# Designing a nanobody against an AtuA-like ferredoxin-fold protein

The target is an AtuA-like ferredoxin-fold domain-containing protein: MSTVKLRELAHSRTGDKGDTSNISVIAFKSEDYPRLVHALTAERVAEHFAELLGDDALRVLRYELPKVGALNFVLPGILKGGVTRSLALDAHGKALGAALLDIDV

The starting binder is a 118-residue nanobody: EVQLLESGGGEVQPGGSLRLSCAASGFTFSDYWMHWYRQAPGKQREWVSTINPDGGAIYAESVKGRFTISRDNAKNTLYLQMSSLRAEDTAVYYCARDDEDDSDELVWGQGTLVTVKP

Modelled complex:
């Protein structure tokens, strides 16, 4: 079975708080959710963002939300300095969400 | 007023190289994450690369290993070094900054056209 870009199967929403980004990935179709669960692991997400996360890559968490067909990723430390520079929530979220959706699944 | 002005686009043969620049003004450049996006004819604008204030960078898989994003905070300039160019890289390339007033939006430059000859 060939891979496709995550953006073909899902959309994302980002909620940034302090130095942490939360990115939810919501499957367009419930039938695609098991494919996302299998392919989109916390390890793959940590590798994808490794240059931004540094040592925090080991702290990436994934939560499954099967009733709504979604996965939530916690990316601690990825926004380094965001709390002290800006209090605007979601200031970096559009680009991080777009970057996540570029993963092959 | 925030301004982002891209330059360095042009025509190039397959396998060739170009360096894009984005001159930034009207904000404290060193505080912001910066991005490159591109839009090929008839396609949606797609994310290419992101660099944080400290120089950490991530790339779309289609360009990883061929493109390098960088920044010079002293000159308020963002760069995209492109190499091993392919026909699929033909697009208008846009510099972008996060929008402080609307987290779902970006502040865009005018774009610079890159054409990779078939």
């Amino acid at each position: 079975m060939s891979t496709v870009k995550l953006r073909e199967l899902a959309h994302s929403r980002t909620g940034d708080k302090g130095d942490t980004s939360n990115i939810s990935v919501i499957a367009f179709k419930s039938e695609d959710y098991p494919r996302l669960v299998h392919a989109l692991t916390a390890e793959r997400v940590a590798e994808h963002f490794a240059e931004l996360l540094g040592d925090d890559a080991l702290r990436v968490l994934r939560y499954e939300l099967p009733k709504v067909g979604a996965l939530n990723f916690v990316l601690p430390g990825i926004l380094k300095g965001g709390v002290t520079r800006s209090l605007a929530l979601d200031a970096h979220g559009k680009a991080l969400g777009a970057a996540l959706l570029d993963i092959d699944v | 007023e925030v301004q982002l002005l891209e330059s360095g686009g042009g025509e190039v043969q397959p396998g060739g190289s170009l360096r894009l620049s984005c001159a930034a003004s009207g904000f404290t450049f060193s505080d912001y994450w910066m991005h490159w996006y591109r839009q090929a004819p008839g396609k949606q604008r797609e994310w290419v690369s992101t660099i944080n204030p400290d120089g950490g960078a991530i790339y779309a898989e289609s360009v990883k290993g061929r493109f390098t994003i960088s920044r010079d905070n002293a000159k308020n300039t963002l760069y995209l070094q492109m190499s091993s160019l392919r026909a699929e890289d033909t697009a208008v390339y846009y510099c972008a900054r996060d929008d402080e007033d609307d987290s779902d939006e970006l502040v865009w430059g005018q774009g610079t056209l890159v054409t990779v000859k078939p």

Numbering runs sequentially along each chain, not by an antibody scheme. The target site is largely helical, with a hydrophobic patch formed by Phe49, Leu52, Ala95, Leu96, Ala98 and Ala99. Loops add Ile78, Leu79 and His92, and a strand supplies Arg13 and Thr14.

At the start, binder Trp33 and His35 in CDR1, Asn52 and Ile58 in CDR2, and framework Trp47 cover the patch, while CDR3 reaches target His92 and Lys94. Each round mutates the template, meaning the best design so far. All structures and outcomes here are model predictions, and experiments might show something different.

## CDR3 and the aromatic contact in CDR1

Round 1 makes L106W in CDR3, where the leucine grazes target Lys94. The predicted interaction suffers. No reliable pose emerges, so it is only an inference that the indole is too bulky here.

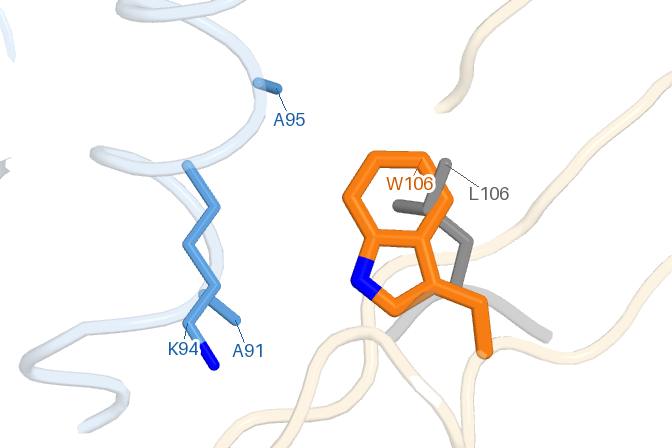
L106W near target Ala91, Lys94 and Ala95, with the old side chain gray, the new one orange and target residues blue. Throughout, dashed lines are the polar contacts of just the one model drawn; only those that persist from model to model count as bonds in the text.

Round 2 pairs W33S with A57Y. Binder Trp33 rests on target Leu52, Leu79, His92 and Leu96, while Ala57 in CDR2 skims target Glu51 and Leu52. The pair is expected to lower affinity. The variant cannot be placed confidently; loss of aromatic packing is a plausible cause, though the tyrosine may contribute.

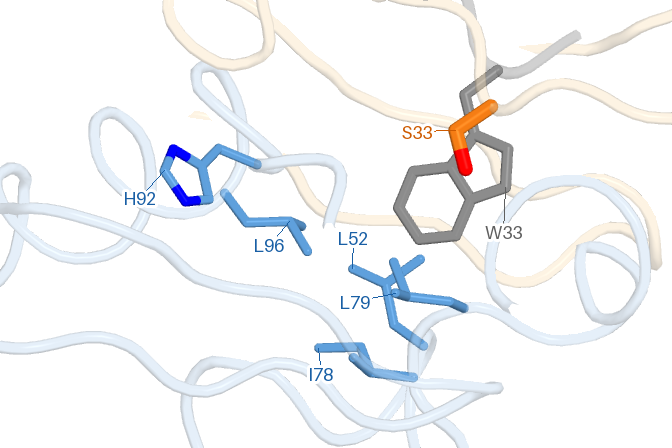
W33S beside target Leu52, Leu79, His92 and Leu96.

Round 3 tries S103V, at a CDR3 serine in faint contact with target Lys94. It leaves an equally good binder by prediction, and the template stays. The valine lies against target Asp90, probably an unrewarding partner for a nonpolar group.

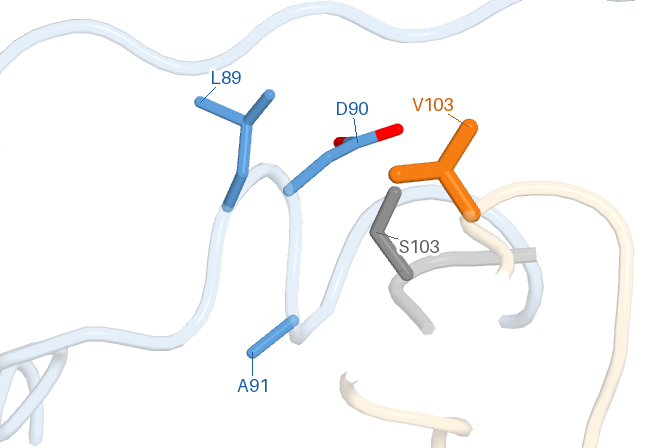
S103V near target Leu89, Asp90 and Ala91.

Round 4 makes E100P, at a CDR3 glutamate with no stable target contact. The modelled interaction benefits, and the mutation enters the template. The proline meets target Ala88, and binder Pro53 gains contact with target Gly81. Proline restricts backbone motion, which may help the loop in this template.

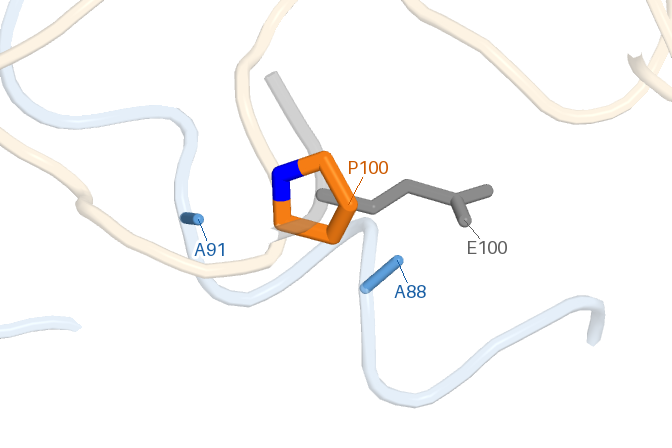
E100P near target Ala88 and Ala91.

Round 5 tests W33F, replacing an indole that spans target Leu52, Ile78, Leu79, His92 and Leu96. The mutation is expected to raise affinity and is carried forward. Phenylalanine touches a narrower area, at target Leu79 and Gly82, so the gain may reflect an easier fit for the smaller ring.

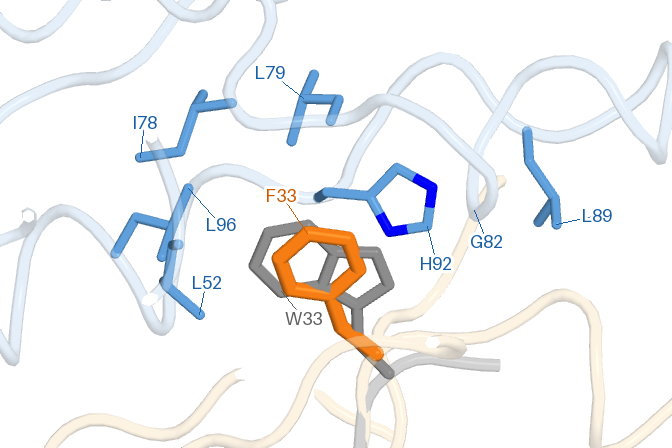
W33F among target Leu52, Leu79, Gly82, His92 and Leu96.

Round 6 combines F33D and L106W, where the old side chains lie against target Leu79 and Gly82, and Lys94, respectively. The result is a much weaker predicted binder, with no dependable pose. Placing a carboxylate among leucines is probably costly, but L106W is already unfavorable alone.

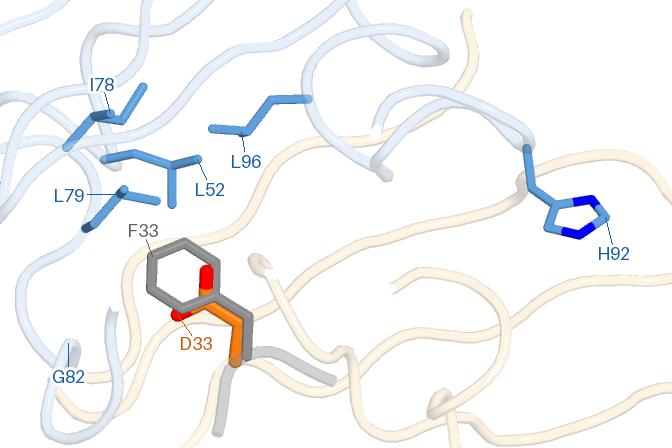
F33D beside target Leu52, Leu79, Gly82 and Leu96.

Round 7, F33Y, adds a hydroxyl to the ring touching target Leu79 and Gly82. The computed interaction suffers. Tyrosine instead contacts target Leu52 and Leu96 and hydrogen-bonds to the Ile78 backbone. Satisfying the hydroxyl may draw the ring away from a better position.

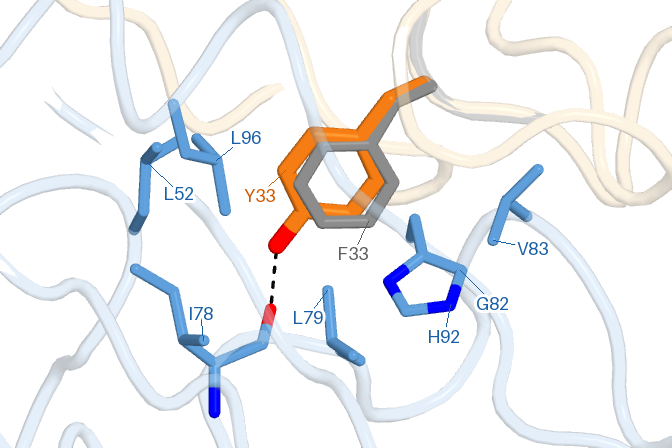
F33Y among target Leu52, Ile78, Leu79 and Leu96.

Round 8 makes D104N in CDR3, where the aspartate has a backbone hydrogen bond with target Lys94. Affinity is expected to stay intact, and the template is unchanged. The bond persists, suggesting that it does not need the side chain's charge.

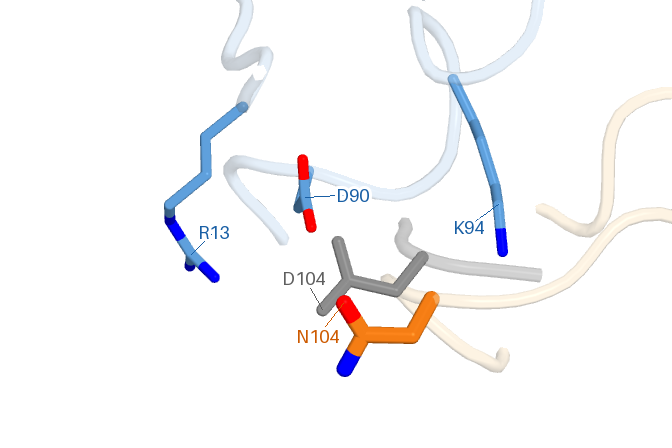
D104N near target Arg13, Asp90 and Lys94.

Round 9 joins F33W to S103P. The phenylalanine sits on target Leu79 and Gly82, and the serine brushes target Ala91 and Lys94. The pair leaves a weaker predicted binder. Tryptophan recovers its broad contacts, while proline only grazes the target. This agrees with the preference for phenylalanine in round 5, although the proline's share is unknown.

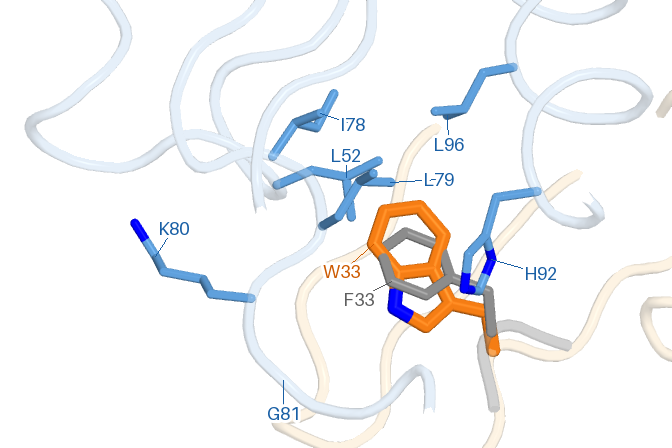
F33W among target Leu52, Ile78, Leu79, His92 and Leu96.

## Polar residues around the hydrophobic patch

Round 10 brings together D31Q, N52I and D99V. Binder Asp31 forms a salt bridge with target Arg85, binder Asn52 leans on target Leu52, and binder Asp99 skims target Ala91. The predicted interaction suffers badly. Without a trustworthy pose, the loss cannot be traced to any one mutation.

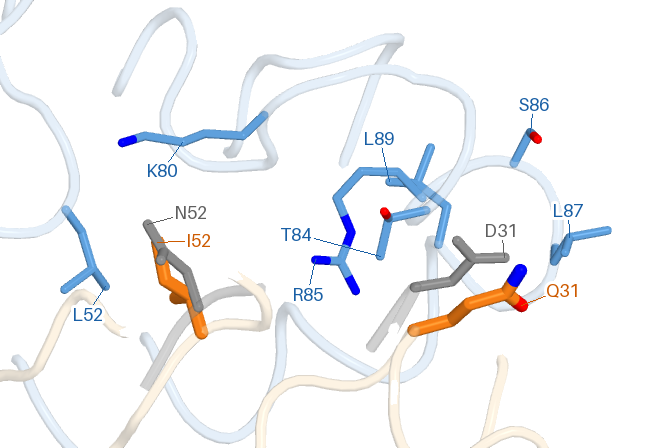
D31Q and N52I with target Leu52, Lys80 and Arg85.

Round 11 tries T50H in CDR2, where threonine lightly touches target Leu52, Ala95 and Leu96. It is expected to lower affinity sharply. No convincing pose results; the imidazole may be too large for the space over this patch.

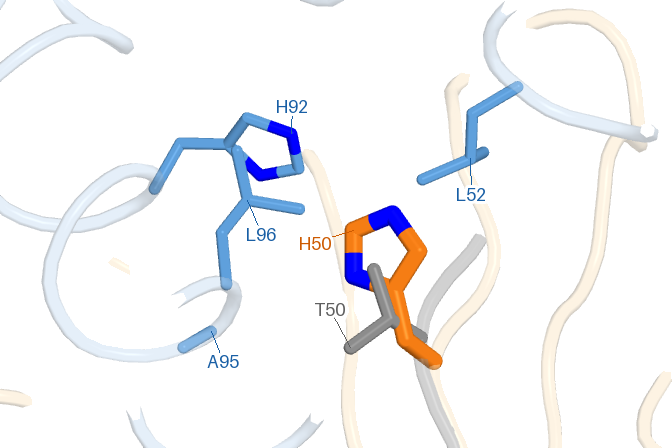
T50H near target Leu52, His92, Ala95 and Leu96.

Round 12 applies D31S and P100E, replacing the aspartate paired with target Arg85 and a proline that now just grazes target Ala88 and Ala91. The binder is predicted to be about as good, and neither mutation is kept. Serine brushes target Gly81 and Gly82, and glutamate finds no steady partner. The salt bridge therefore looks dispensable.

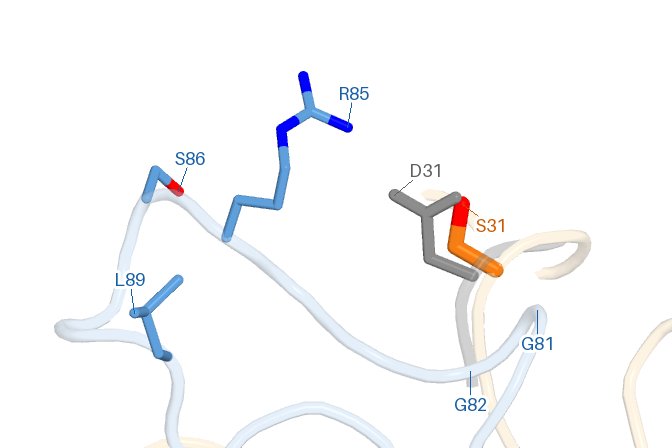
D31S near target Gly81, Gly82 and Arg85.

Round 13 makes D98N, at a CDR3 aspartate that contacts target Ala91 and His92 and hydrogen-bonds to the histidine. The modelled interaction suffers severely. Asparagine keeps the same contacts, so they do not explain the loss. The two side chains are nearly the same shape, which suggests that the negative charge matters.

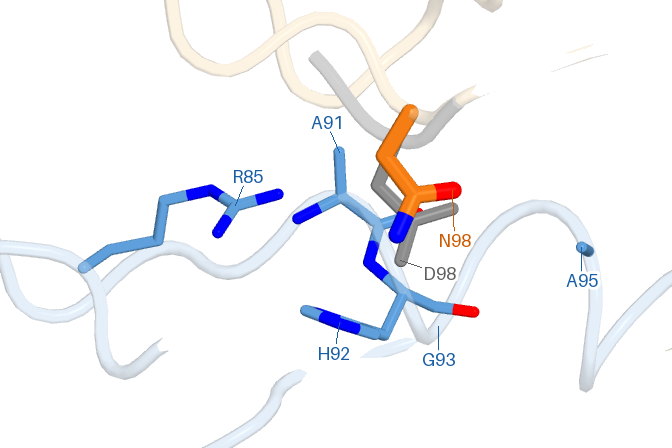
D98N near target Arg85, Ala91 and His92.

## CDR2 and the edges of the site

Round 14 pairs P53T with G56A in CDR2. The proline lies on target Gly81 and Gly82, and the glycine skims target Glu51 and Leu52. Together they are expected to raise affinity, and both join the template. Threonine hydrogen-bonds to the target Gly81 backbone, alanine's contacts stay slight, and binder Tyr37 now reaches target Ala98. The new bond or a small shift of the binder could be responsible, but neither mutation is tested alone.

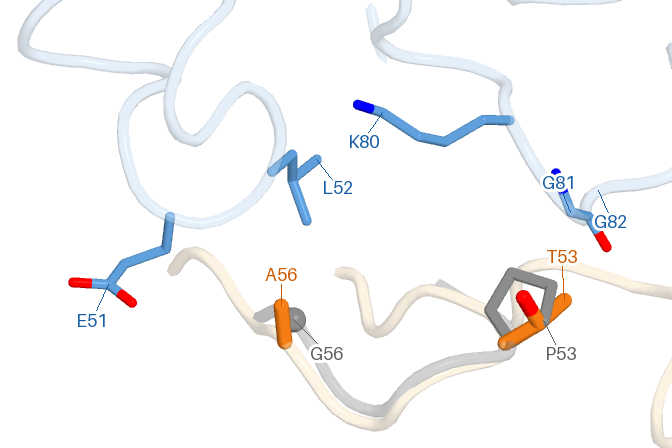
P53T and G56A with target Glu51, Leu52, Gly81 and Gly82.

Round 15 tests P100E alone, where the proline now has a backbone hydrogen bond with target His92. It leaves an equally good predicted binder, so proline stays. Glutamate makes no lasting contact, while binder Asp98 picks up target Val83. The advantage of proline in round 4 seems to depend on the surrounding sequence.

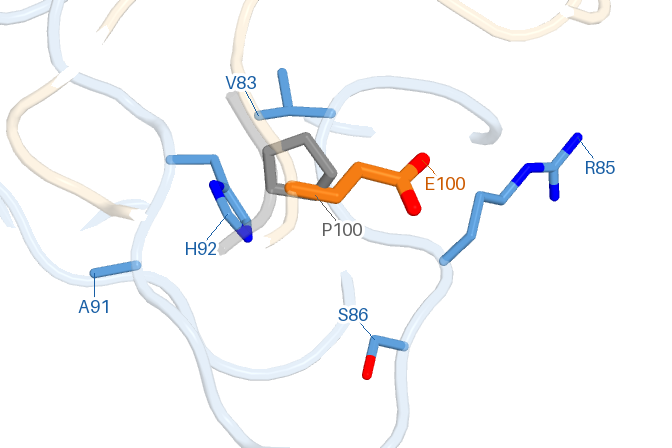
P100E near target Val83, Arg85, Ala91 and His92.

Round 16 combines Y32D, D102K and D104N. Binder Tyr32 rests on target Val83, and binder Asp102 has no steady partner. Binder Asp104 has a salt bridge to target Arg13 and its backbone bond with target Lys94. The computed interaction benefits, and all three are carried forward.

The new Asn104 lies against target Arg13 and hydrogen-bonds to the target Thr14 backbone, while binder Asp32 and Lys102 make no stable contact. Binder Thr53 loses its hold on target Gly81. A less acidic CDR3 may help, but D104N alone is neutral in round 8, and no single mutation can take the credit.

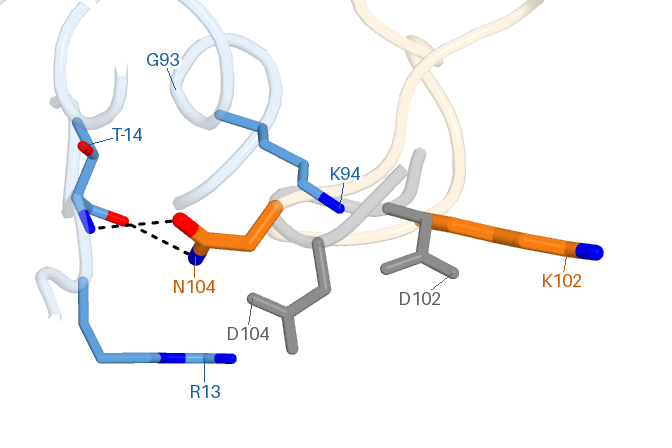
D104N and D102K with target Arg13, Thr14, Gly93 and Lys94.

Round 17 makes T50M, at the threonine still grazing target Leu52, Ala95 and Leu96. It is expected to lower affinity greatly. Methionine does settle against both leucines, so the contacts give no clear cause. Taken with T50H, the result suggests that this position needs a small residue.

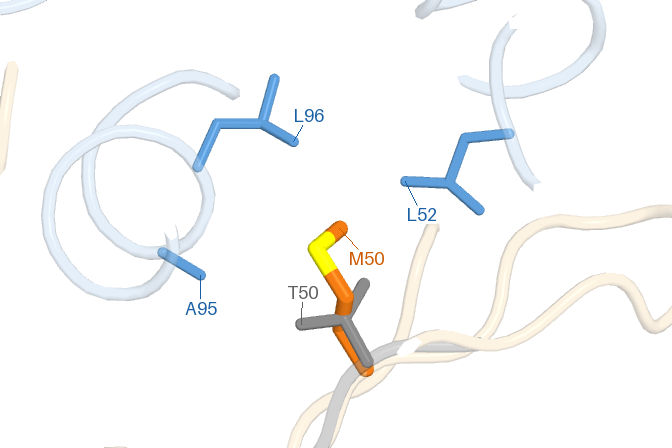
T50M beside target Leu52, Ala95 and Leu96.

Round 18 tries T53W, at a threonine now without a stable target contact. The binder is predicted to be about as good, and the template keeps threonine. Tryptophan spreads over target Leu79, Lys80 and Gly81, but added contact with this loop apparently brings little.

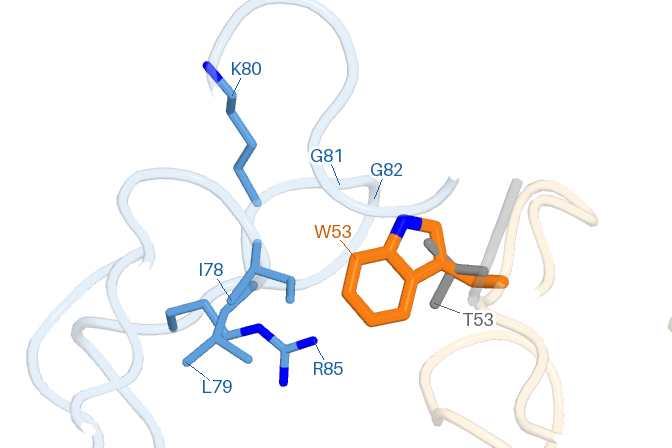
T53W along target Leu79, Lys80 and Gly81.

Round 19 makes N52F, where the asparagine rests on target Leu52. The predicted interaction suffers heavily, and the variant has no reliable pose. As round 10 also hints, a bulkier hydrophobic residue may crowd this contact or disturb CDR2.

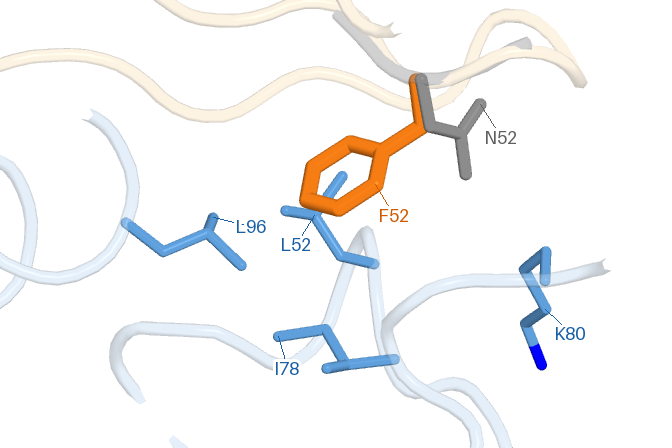
N52F laid onto the earlier design's pose, with target Leu52, Ile78, Lys80 and Leu96.

## The interface as a whole

The best design is the template from round 16: EVQLLESGGGEVQPGGSLRLSCAASGFTFSDDFMHWYRQAPGKQREWVSTINTDGAAIYAESVKGRFTISRDNAKNTLYLQMSSLRAEDTAVYYCARDDPDKSNELVWGQGTLVTVKP

It carries Y32D, W33F, P53T, G56A, E100P, D102K and D104N. Its predicted binding is far better than that of the starting nanobody, and confidence in the modelled interface is moderate.

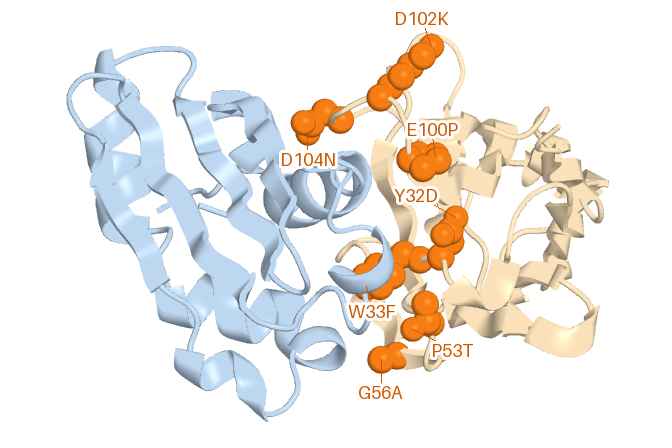
The final complex, with the target pale blue, the binder pale orange and side chains that differ from the start as orange spheres.

The predictions favor a close fit over the hydrophobic patch. Binder position 33 does best with phenylalanine against target Leu79, ahead of tryptophan or tyrosine. Small polar residues, Thr50 and Asn52, are preferred opposite target Leu52, and binder position 98 favors a charged aspartate beside target His92. Binder Leu106 covers target Lys94, and binder Asn104 meets target Arg13 and Thr14, though aspartate also serves at 104.

Several unmutated binder residues complete the modelled interface, with their alternatives untested. His35 lies on target Ala95, Tyr37 on target Ala98, and Trp47 on target Ala98, Ala99 and Asp102. Ile58 covers target Phe49 and Leu52, and Glu61 has a backbone hydrogen bond with target Asp102.

The predictions leave room for variation at binder positions 31, 53, 100 and 103. They argue against added bulk at 50, 52 or 106, against neutralizing Asp98, and probably against giving up the ring at 33. They also give little reason to enlarge a side chain merely to add contacts.